Student: The target is a DUF1659 domain-containing protein from Lentilactobacillus, and the binder is a nanobody.
Target sequence: MSNRAWMKSNVTYTFVGEGHEKGVKHSFAHIAQNVSADQIVDFAGVLKELTGDRVIDATIATTDHVGVE
Starting nanobody: QVQLQESGGGLVQPGGSLRLSCAASGLTSSIPAVGWFRQAPGKEREFVAMIRWGGDSTDYADSVKGRFTISRDNGKNTVYLQMDSLKPEDTAVYYCAAGLYLPGFAGQEELYTSWGQGTQVTVSS

A model of the two together, with the target as the first chain:
């Protein structure tokens, strides 16, 4: 049985636009396990429509729990 | 145009149950998700549950898993939120919302483009 289990995922996008041409980062918690790059890009498209900014980067951070017993 | 009409809110004792309804019209293949959000006084609005219209895909906030069930009616344009084992912490205005279906991101308010007016749920001893 696996002693390593997914716990949480966050996605961080970098936005570029008027007033922040060097980029500003926003993180979104409570992302499901095993989201694909296509899904992350699709959500970036929603964010682009809402903000008017370009999304130039996305990173995903995943935390797993490891059972030590 | 998506239209949402909520009902079923009220006052209930801790441990009790309520069933919320959301009549949803105008859903399309590009706006197929119906979800519930809630906002307690002085807090940010938070995701509760989502169901994809025309399918069985659901998602729940961790705080309600095992207690709340989202479902839809066959033959009607209605989504239900069955709330069991209610706690005072569940007291909030509950909003029905409709939007994009994006697996893995169901709790992100940015997906939801149409919102109902809200219905009050109060859980008090």
Every complex here is a computed model, and every verdict on binding comes from scoring such models, not from an experiment.

Student: In the nanobody's CDR3 loop, Gln108 packs against target Phe28 and Phe43, and its side chain hydrogen-bonds to the backbone of target Ala29. Nearby, Glu110 lies along target Phe43, Leu47 and Leu50. Would Q108F plus E110H help or hurt the interaction with the target?

Tutor: Hurt, and badly, by prediction. The model no longer places the mutant reliably, so its new contacts can't be read. Phenylalanine has no polar side-chain group to replace glutamine's hydrogen bond, which may be part of the problem, but the two mutations came together and can't be blamed separately. The starting design remains the running best.

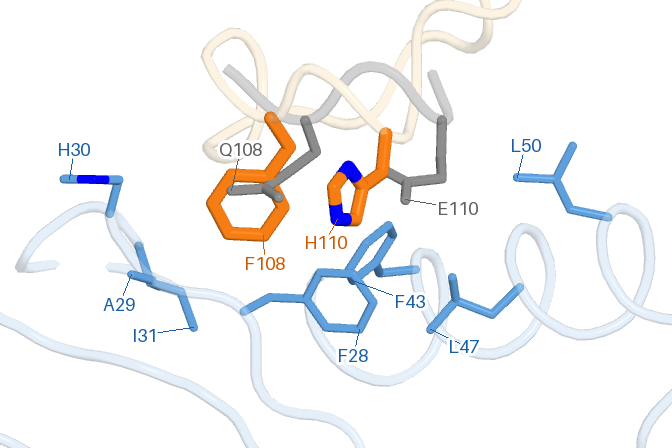
Q108F and E110H beside target residues Phe28, Ala29, Phe43, Leu47 and Leu50; old side chains are gray, new ones orange and target residues blue. In every panel, a dashed line is a polar contact in that particular model; the description keeps to bonds found in a majority of the models.

Student: CDR3 Phe105 packs against target Ile31, Gln39, Ile40 and Phe43, while Glu110 still covers Phe43, Leu47 and Leu50. Classify the effect of F105N with E110Y on interface affinity: enhancing, neutral, or detrimental?

Tutor: Detrimental, with a large predicted loss. No dependable placement comes out for this mutant either. Asparagine is smaller and polar, so it probably makes a poor substitute for a phenylalanine in a largely greasy contact. How much E110Y adds to the damage is unknown. The running best is unchanged.

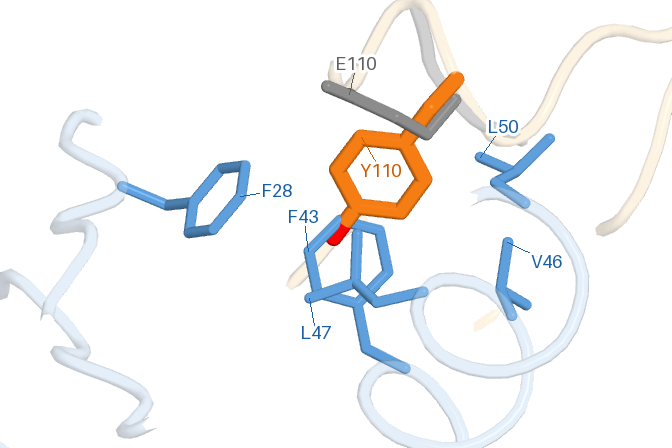
E110Y, laid onto the earlier design's pose, near target residues Phe43, Val46, Leu47 and Leu50.

Student: Next, P103F and G104S, also in CDR3. The backbone of Pro103 hydrogen-bonds to target Gln39, and Gly104 pairs backbone to backbone with target Ala32. Determine whether binding rises after this double mutation.

Tutor: No, it is predicted to fall steeply, and the binding pose becomes uncertain. Serine brings a side chain where glycine has none, so crowding is a possible cause. The pair doesn't show whether position 103 or 104 matters more. The starting design stays in place.

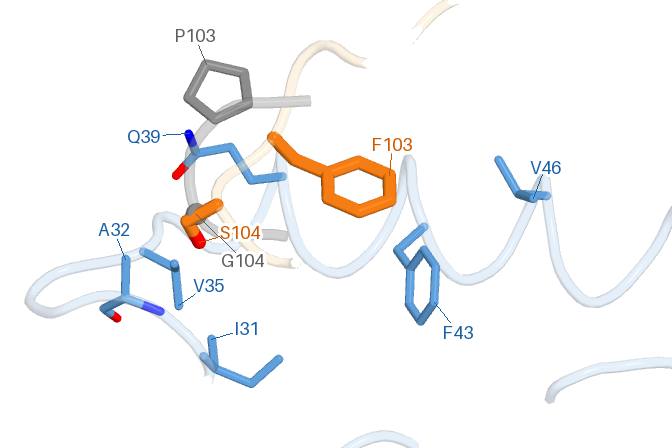
G104S and P103F, laid onto the earlier design's pose, near target residues Ala32, Val35 and Gln39.

Student: Position 103 again, this time P103Y, joined by A106L. Pro103 offers its backbone hydrogen bond to target Gln39; Ala106, further along CDR3, has no steady contact with the target. Would the pair help or hurt?

Tutor: Help: the modelled affinity is plainly better. Tyr103 now packs against target Gln39, and its side chain hydrogen-bonds to the backbone of target Gln33. Leu106 still has no steady contact. Tyrosine's mix of a broad ring and a polar hydroxyl seems to suit this spot, though A106L hasn't been separated out. Both mutations carry forward into the running best.

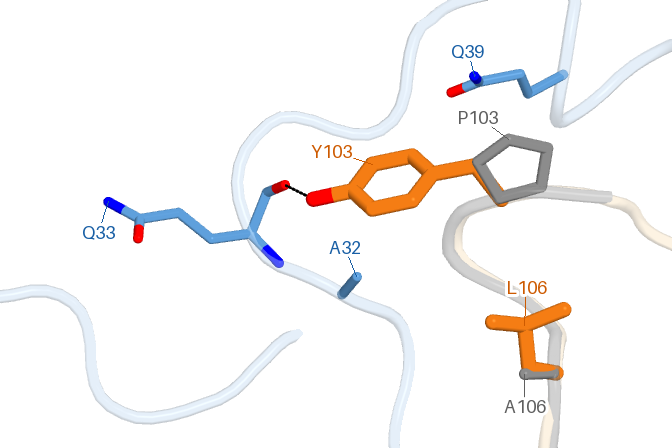
P103Y and A106L near target residues Ala32, Gln33 and Gln39.

Student: Now G104P and E110P. Gly104 holds the backbone pairing with target Ala32, and Glu110 packs on target Phe43, Leu47 and Leu50. Classify the effect on affinity: enhancing, neutral, or detrimental?

Tutor: Detrimental, and strongly so in the predictions, with no trustworthy pose. Proline lacks the backbone N-H that other residues have and is stiffer, so it is a risky choice in a loop that binds through its backbone. Either proline could be responsible. The running best keeps Gly104 and Glu110.

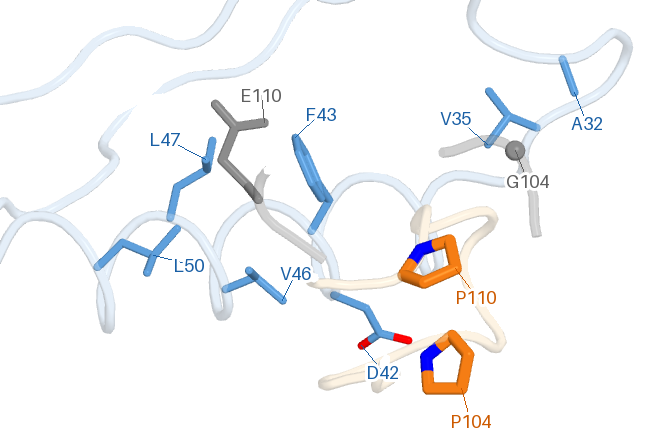
G104P and E110P, laid onto the earlier design's pose, near target residues Ala32, Phe43, Leu47 and Leu50.

Student: Take Y103W with G104A. Tyr103 has its side-chain hydrogen bond to the backbone of target Gln33 and its packing on Gln39; Gly104 has its backbone link to Ala32. Determine whether binding rises.

Tutor: No, a sharp fall is predicted, and the complex can't be placed with confidence. Tryptophan keeps an aromatic surface but is bulkier and has no hydroxyl, so it may not fit where tyrosine does. Even alanine's small side chain at 104 could also contribute. Neither mutation is kept.

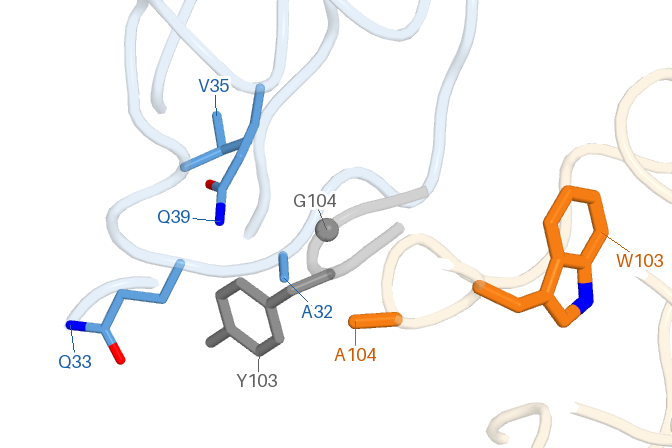
Y103W and G104A, laid onto the earlier design's pose, near target residues Ala32, Gln33 and Gln39.

Student: In the running best, CDR3 Leu102 packs on target Gln39, Asp42 and Phe43. Would L102A, combined with E110I at the Phe43, Leu47 and Leu50 contact, help or hurt?

Tutor: Hurt, by a wide predicted margin, again without a reliable pose. Alanine is much smaller than leucine and would likely leave part of that contact unfilled. Isoleucine is greasy, yet placing it beside greasy target residues brings no visible rescue. The two effects remain tangled, and the running best stands.

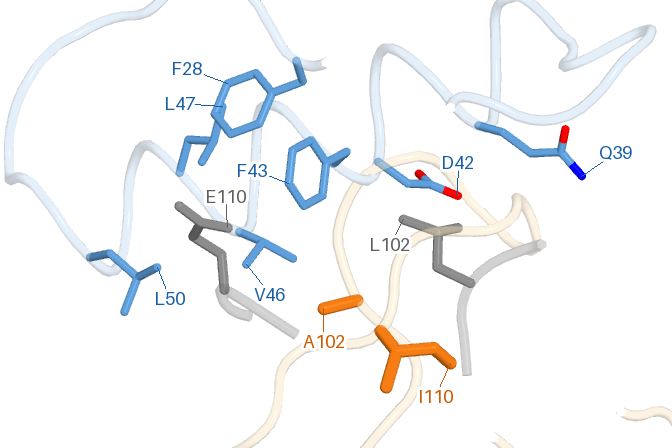
E110I and L102A, laid onto the earlier design's pose, near target residues Gln39, Asp42, Phe43, Leu47 and Leu50.

Student: Leu100, at the start of CDR3, only grazes target Val46. Gln108 has its packing on Phe28 and Phe43 and its side-chain hydrogen bond to the backbone of Ala29. Classify L100T with Q108H: enhancing, neutral, or detrimental?

Tutor: Detrimental, though this predicted loss is less severe than the earlier ones. His108 keeps all the listed contacts of Gln108, while Thr100 has no steady contact. Losing leucine's greasy surface near Val46 may matter, but the contacts don't settle which mutation costs more. The running best doesn't change.

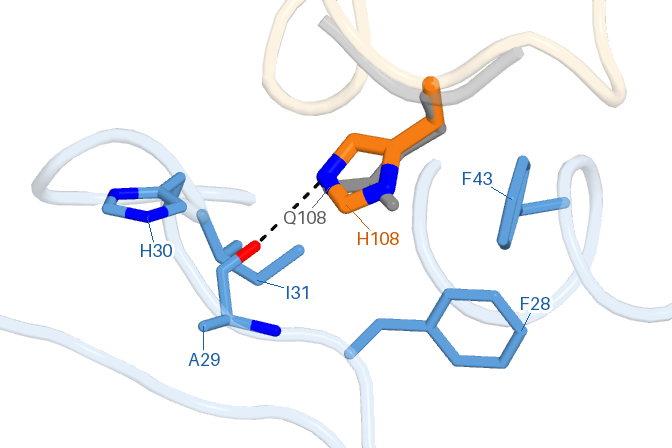
Q108H near target residues Phe28, Ala29 and Phe43.

Student: Phe105 now reaches target Ile31, Val35, Gln39, Ile40 and Phe43, and CDR3 Leu111 packs on Phe43. Determine whether binding rises after F105M and L111F.

Tutor: No, it is expected to fall heavily, and the model loses its confident pose. Methionine is greasy but has no aromatic ring, so greasiness alone may not be enough at 105. L111F is an equally possible culprit. Phe105 and Leu111 both stay.

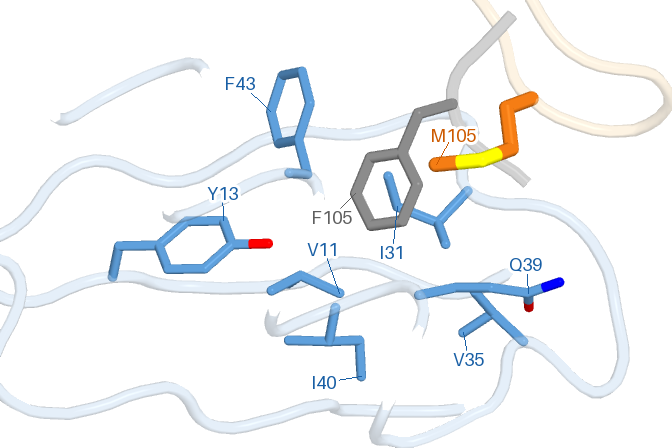
F105M, laid onto the earlier design's pose, near target residues Ile31, Val35, Gln39, Ile40 and Phe43.

Student: What about L100F and L111K? Leu100 has its slight touch on target Val46, and Leu111 its packing on target Phe43. Would these help or hurt?

Tutor: Hurt, with a large predicted drop and no pose worth reading. Lysine would bring a positive charge to a spot where leucine meets an aromatic ring, which is probably unfavorable. L100F may share the blame. The running best is as before.

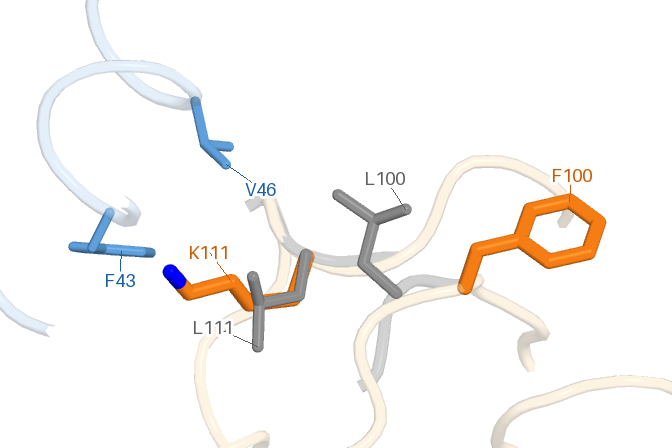
L100F and L111K, laid onto the earlier design's pose, near target residues Phe43 and Val46.

Student: One mutation now falls outside CDR3: I31K, in CDR1, where Ile31 has no steady target contact. It comes with L102I, at the residue packing on Gln39, Asp42 and Phe43. Classify the pair: enhancing, neutral, or detrimental?

Tutor: Enhancing, a plain predicted gain. Ile102 packs on the same three target residues as leucine did, and Lys31 still has no steady contact. The contacts therefore don't explain the improvement, nor say which mutation earns it. Both join the running best.

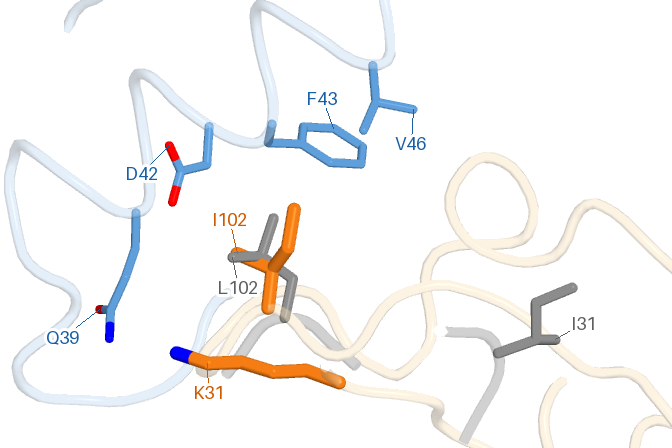
L102I and I31K near target residues Gln39, Asp42 and Phe43.

Student: Then I102H and Y103T. Ile102 covers target Gln39, Asp42 and Phe43; Tyr103 packs on Ala32 and Gln39 and hydrogen-bonds through its side chain to the backbone of Gln33. Determine whether binding rises.

Tutor: No, the predicted binding drops sharply and the pose is lost. Threonine keeps a hydroxyl but has no ring, so it offers far less packing surface than tyrosine. Histidine is also more polar than isoleucine. Neither can be singled out, and the running best holds.

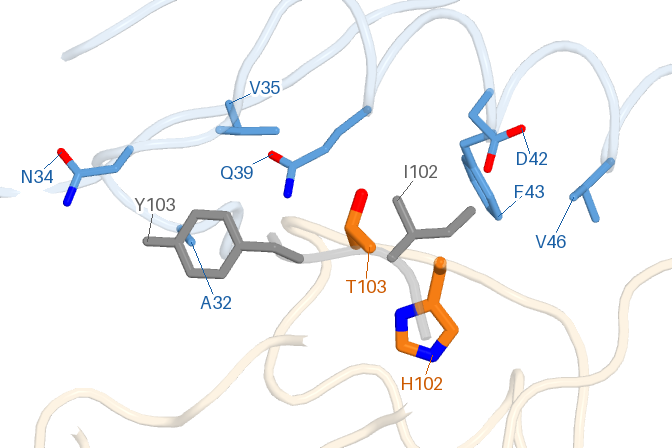
Y103T and I102H near target residues Ala32, Val35, Gln39, Asp42 and Phe43.

Student: Consider Y103N with F105V. Tyr103 makes the contacts just described, and Phe105 packs on target Ile31, Val35, Gln39, Ile40 and Phe43. Would this help or hurt?

Tutor: Hurt, severely according to the predictions, with no settled pose. Both replacements are smaller and neither is aromatic, so the likely cost is lost packing, shared in unknown proportion. Tyr103 and Phe105 remain.

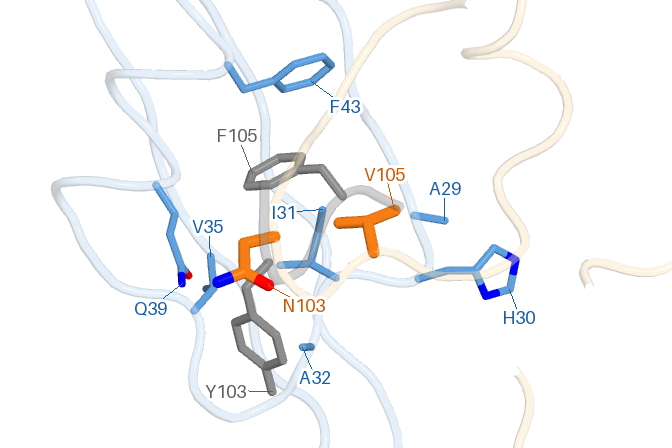
F105V and Y103N near target residues Ile31, Ala32, Val35, Gln39 and Phe43.

Student: P32G in CDR1 and R52K in CDR2 both change residues without steady target contacts. Classify their joint effect: enhancing, neutral, or detrimental?

Tutor: Neutral: the computed ranking is about the same. Neither Gly32 nor Lys52 gains a steady contact, which fits positions away from the main interface. With no gain, the running best keeps Pro32 and Arg52.

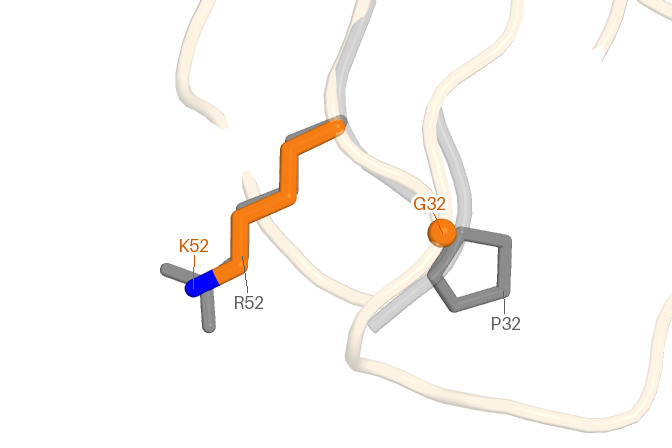
P32G and R52K, with no target residue close enough to be drawn.

Student: Back in CDR3, Y103S comes with E110V. Tyr103 has its Ala32 and Gln39 packing and its hydrogen bond to the Gln33 backbone; Glu110 has Phe43, Leu47 and Leu50. Determine whether binding rises.

Tutor: No, it is predicted to fall far, and no firm pose emerges. Serine, like threonine, has a hydroxyl but no ring, so a hydroxyl alone may not be enough at 103. E110V could be just as costly. The running best is untouched.

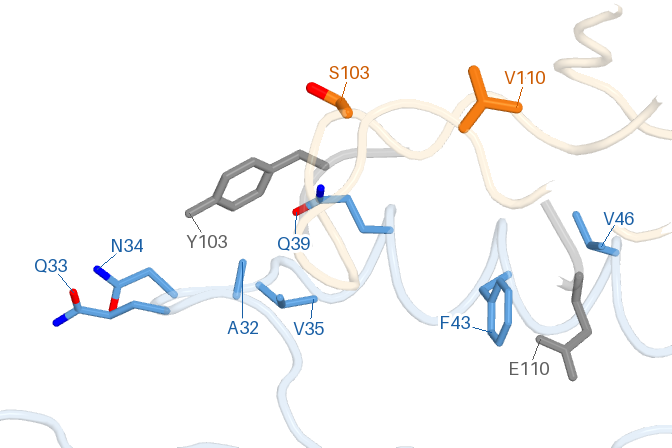
Y103S and E110V near target residues Ala32, Gln33, Gln39 and Phe43.

Student: L106A and G107Y sit side by side in CDR3, and neither Leu106 nor Gly107 has a steady target contact. Would they help or hurt?

Tutor: Help, with a large predicted gain. Tyr107 now packs on target His30, while Ala106 still has no steady contact. Elsewhere, Tyr103 loses its packing on Ala32. The new aromatic contact is a reasonable explanation, but L106A came with it. Both mutations enter the running best, which returns position 106 to its starting alanine.

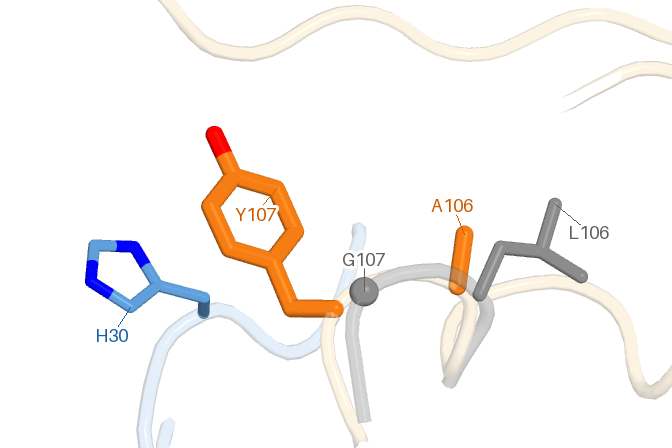
G107Y and L106A near target residue His30.

Student: Finally, F105R and Y107L. Phe105 has its broad contact with target Ile31, Val35, Gln39, Ile40 and Phe43, and Tyr107 packs on His30. Classify the pair: enhancing, neutral, or detrimental?

Tutor: Detrimental, by a large predicted margin, with no reliable pose. Arginine would put a charge into a mostly greasy contact, and leucine has no ring to offer His30. Which loss weighs more is unresolved.

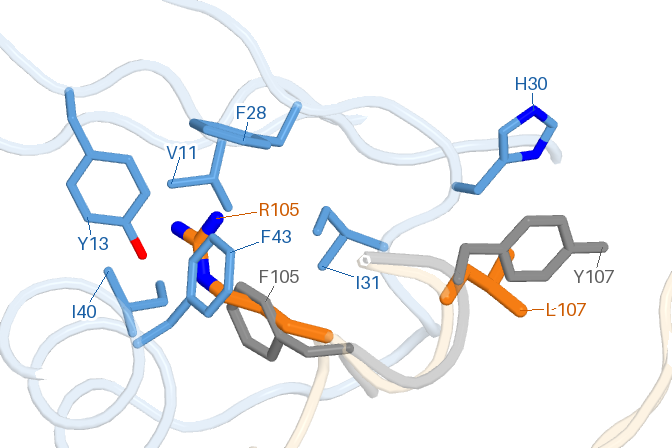
F105R and Y107L, laid onto the earlier design's pose, near target residues His30, Ile31, Ile40 and Phe43.

Student: So which design ends up on top?

Tutor: The running best from L106A and G107Y. It differs from the start by I31K, L102I, P103Y and G107Y, and is predicted to bind far better.
Final nanobody: QVQLQESGGGLVQPGGSLRLSCAASGLTSSKPAVGWFRQAPGKEREFVAMIRWGGDSTDYADSVKGRFTISRDNGKNTVYLQMDSLKPEDTAVYYCAAGLYIYGFAYQEELYTSWGQGTQVTVSS

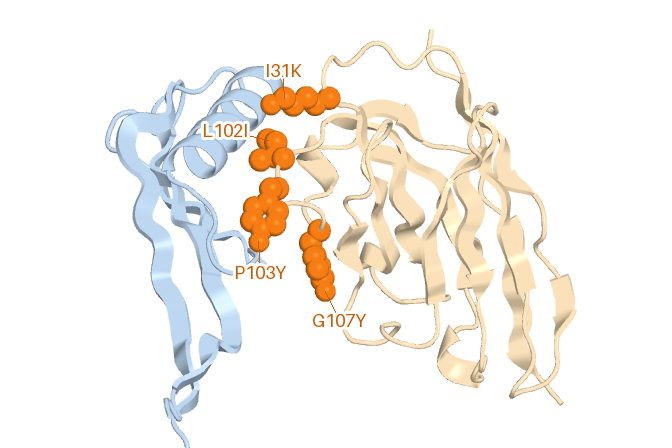
The whole final complex, with the target in pale blue, the binder in pale orange and the side chains that differ from the start as orange spheres.

Student: What does this target want from a binder, then?

Tutor: The predictions favor a CDR3 that carries nearly the whole interface, centered on target Phe43. At 105, keep phenylalanine: asparagine, methionine, valine and arginine all appear in failed pairs. At 103, tyrosine is favored, offering both a ring and a side-chain hydrogen bond to the Gln33 backbone; phenylalanine, tryptophan, threonine, asparagine and serine all sit in losing pairs. At 107, an aromatic tyrosine against His30 looks useful.

Student: And the rest of the loop?

Tutor: At 102, favor a mid-sized greasy side chain, leucine or isoleucine, over alanine or histidine. Leave 104 as glycine, since serine, proline and alanine all came with large losses. Keep Gln108 for its packing and its hydrogen bond to the Ala29 backbone, Glu110 beside Phe43, Leu47 and Leu50, and Leu111 on Phe43 and Val46. Glu110 is a caution against simple rules: its neighbors are greasy, yet isoleucine and valine there came with large losses. Avoid charge at 105 or 111, and avoid shrinking the packing residues. Since every trial paired two mutations, these are well-supported suspicions about single positions, not isolated proofs.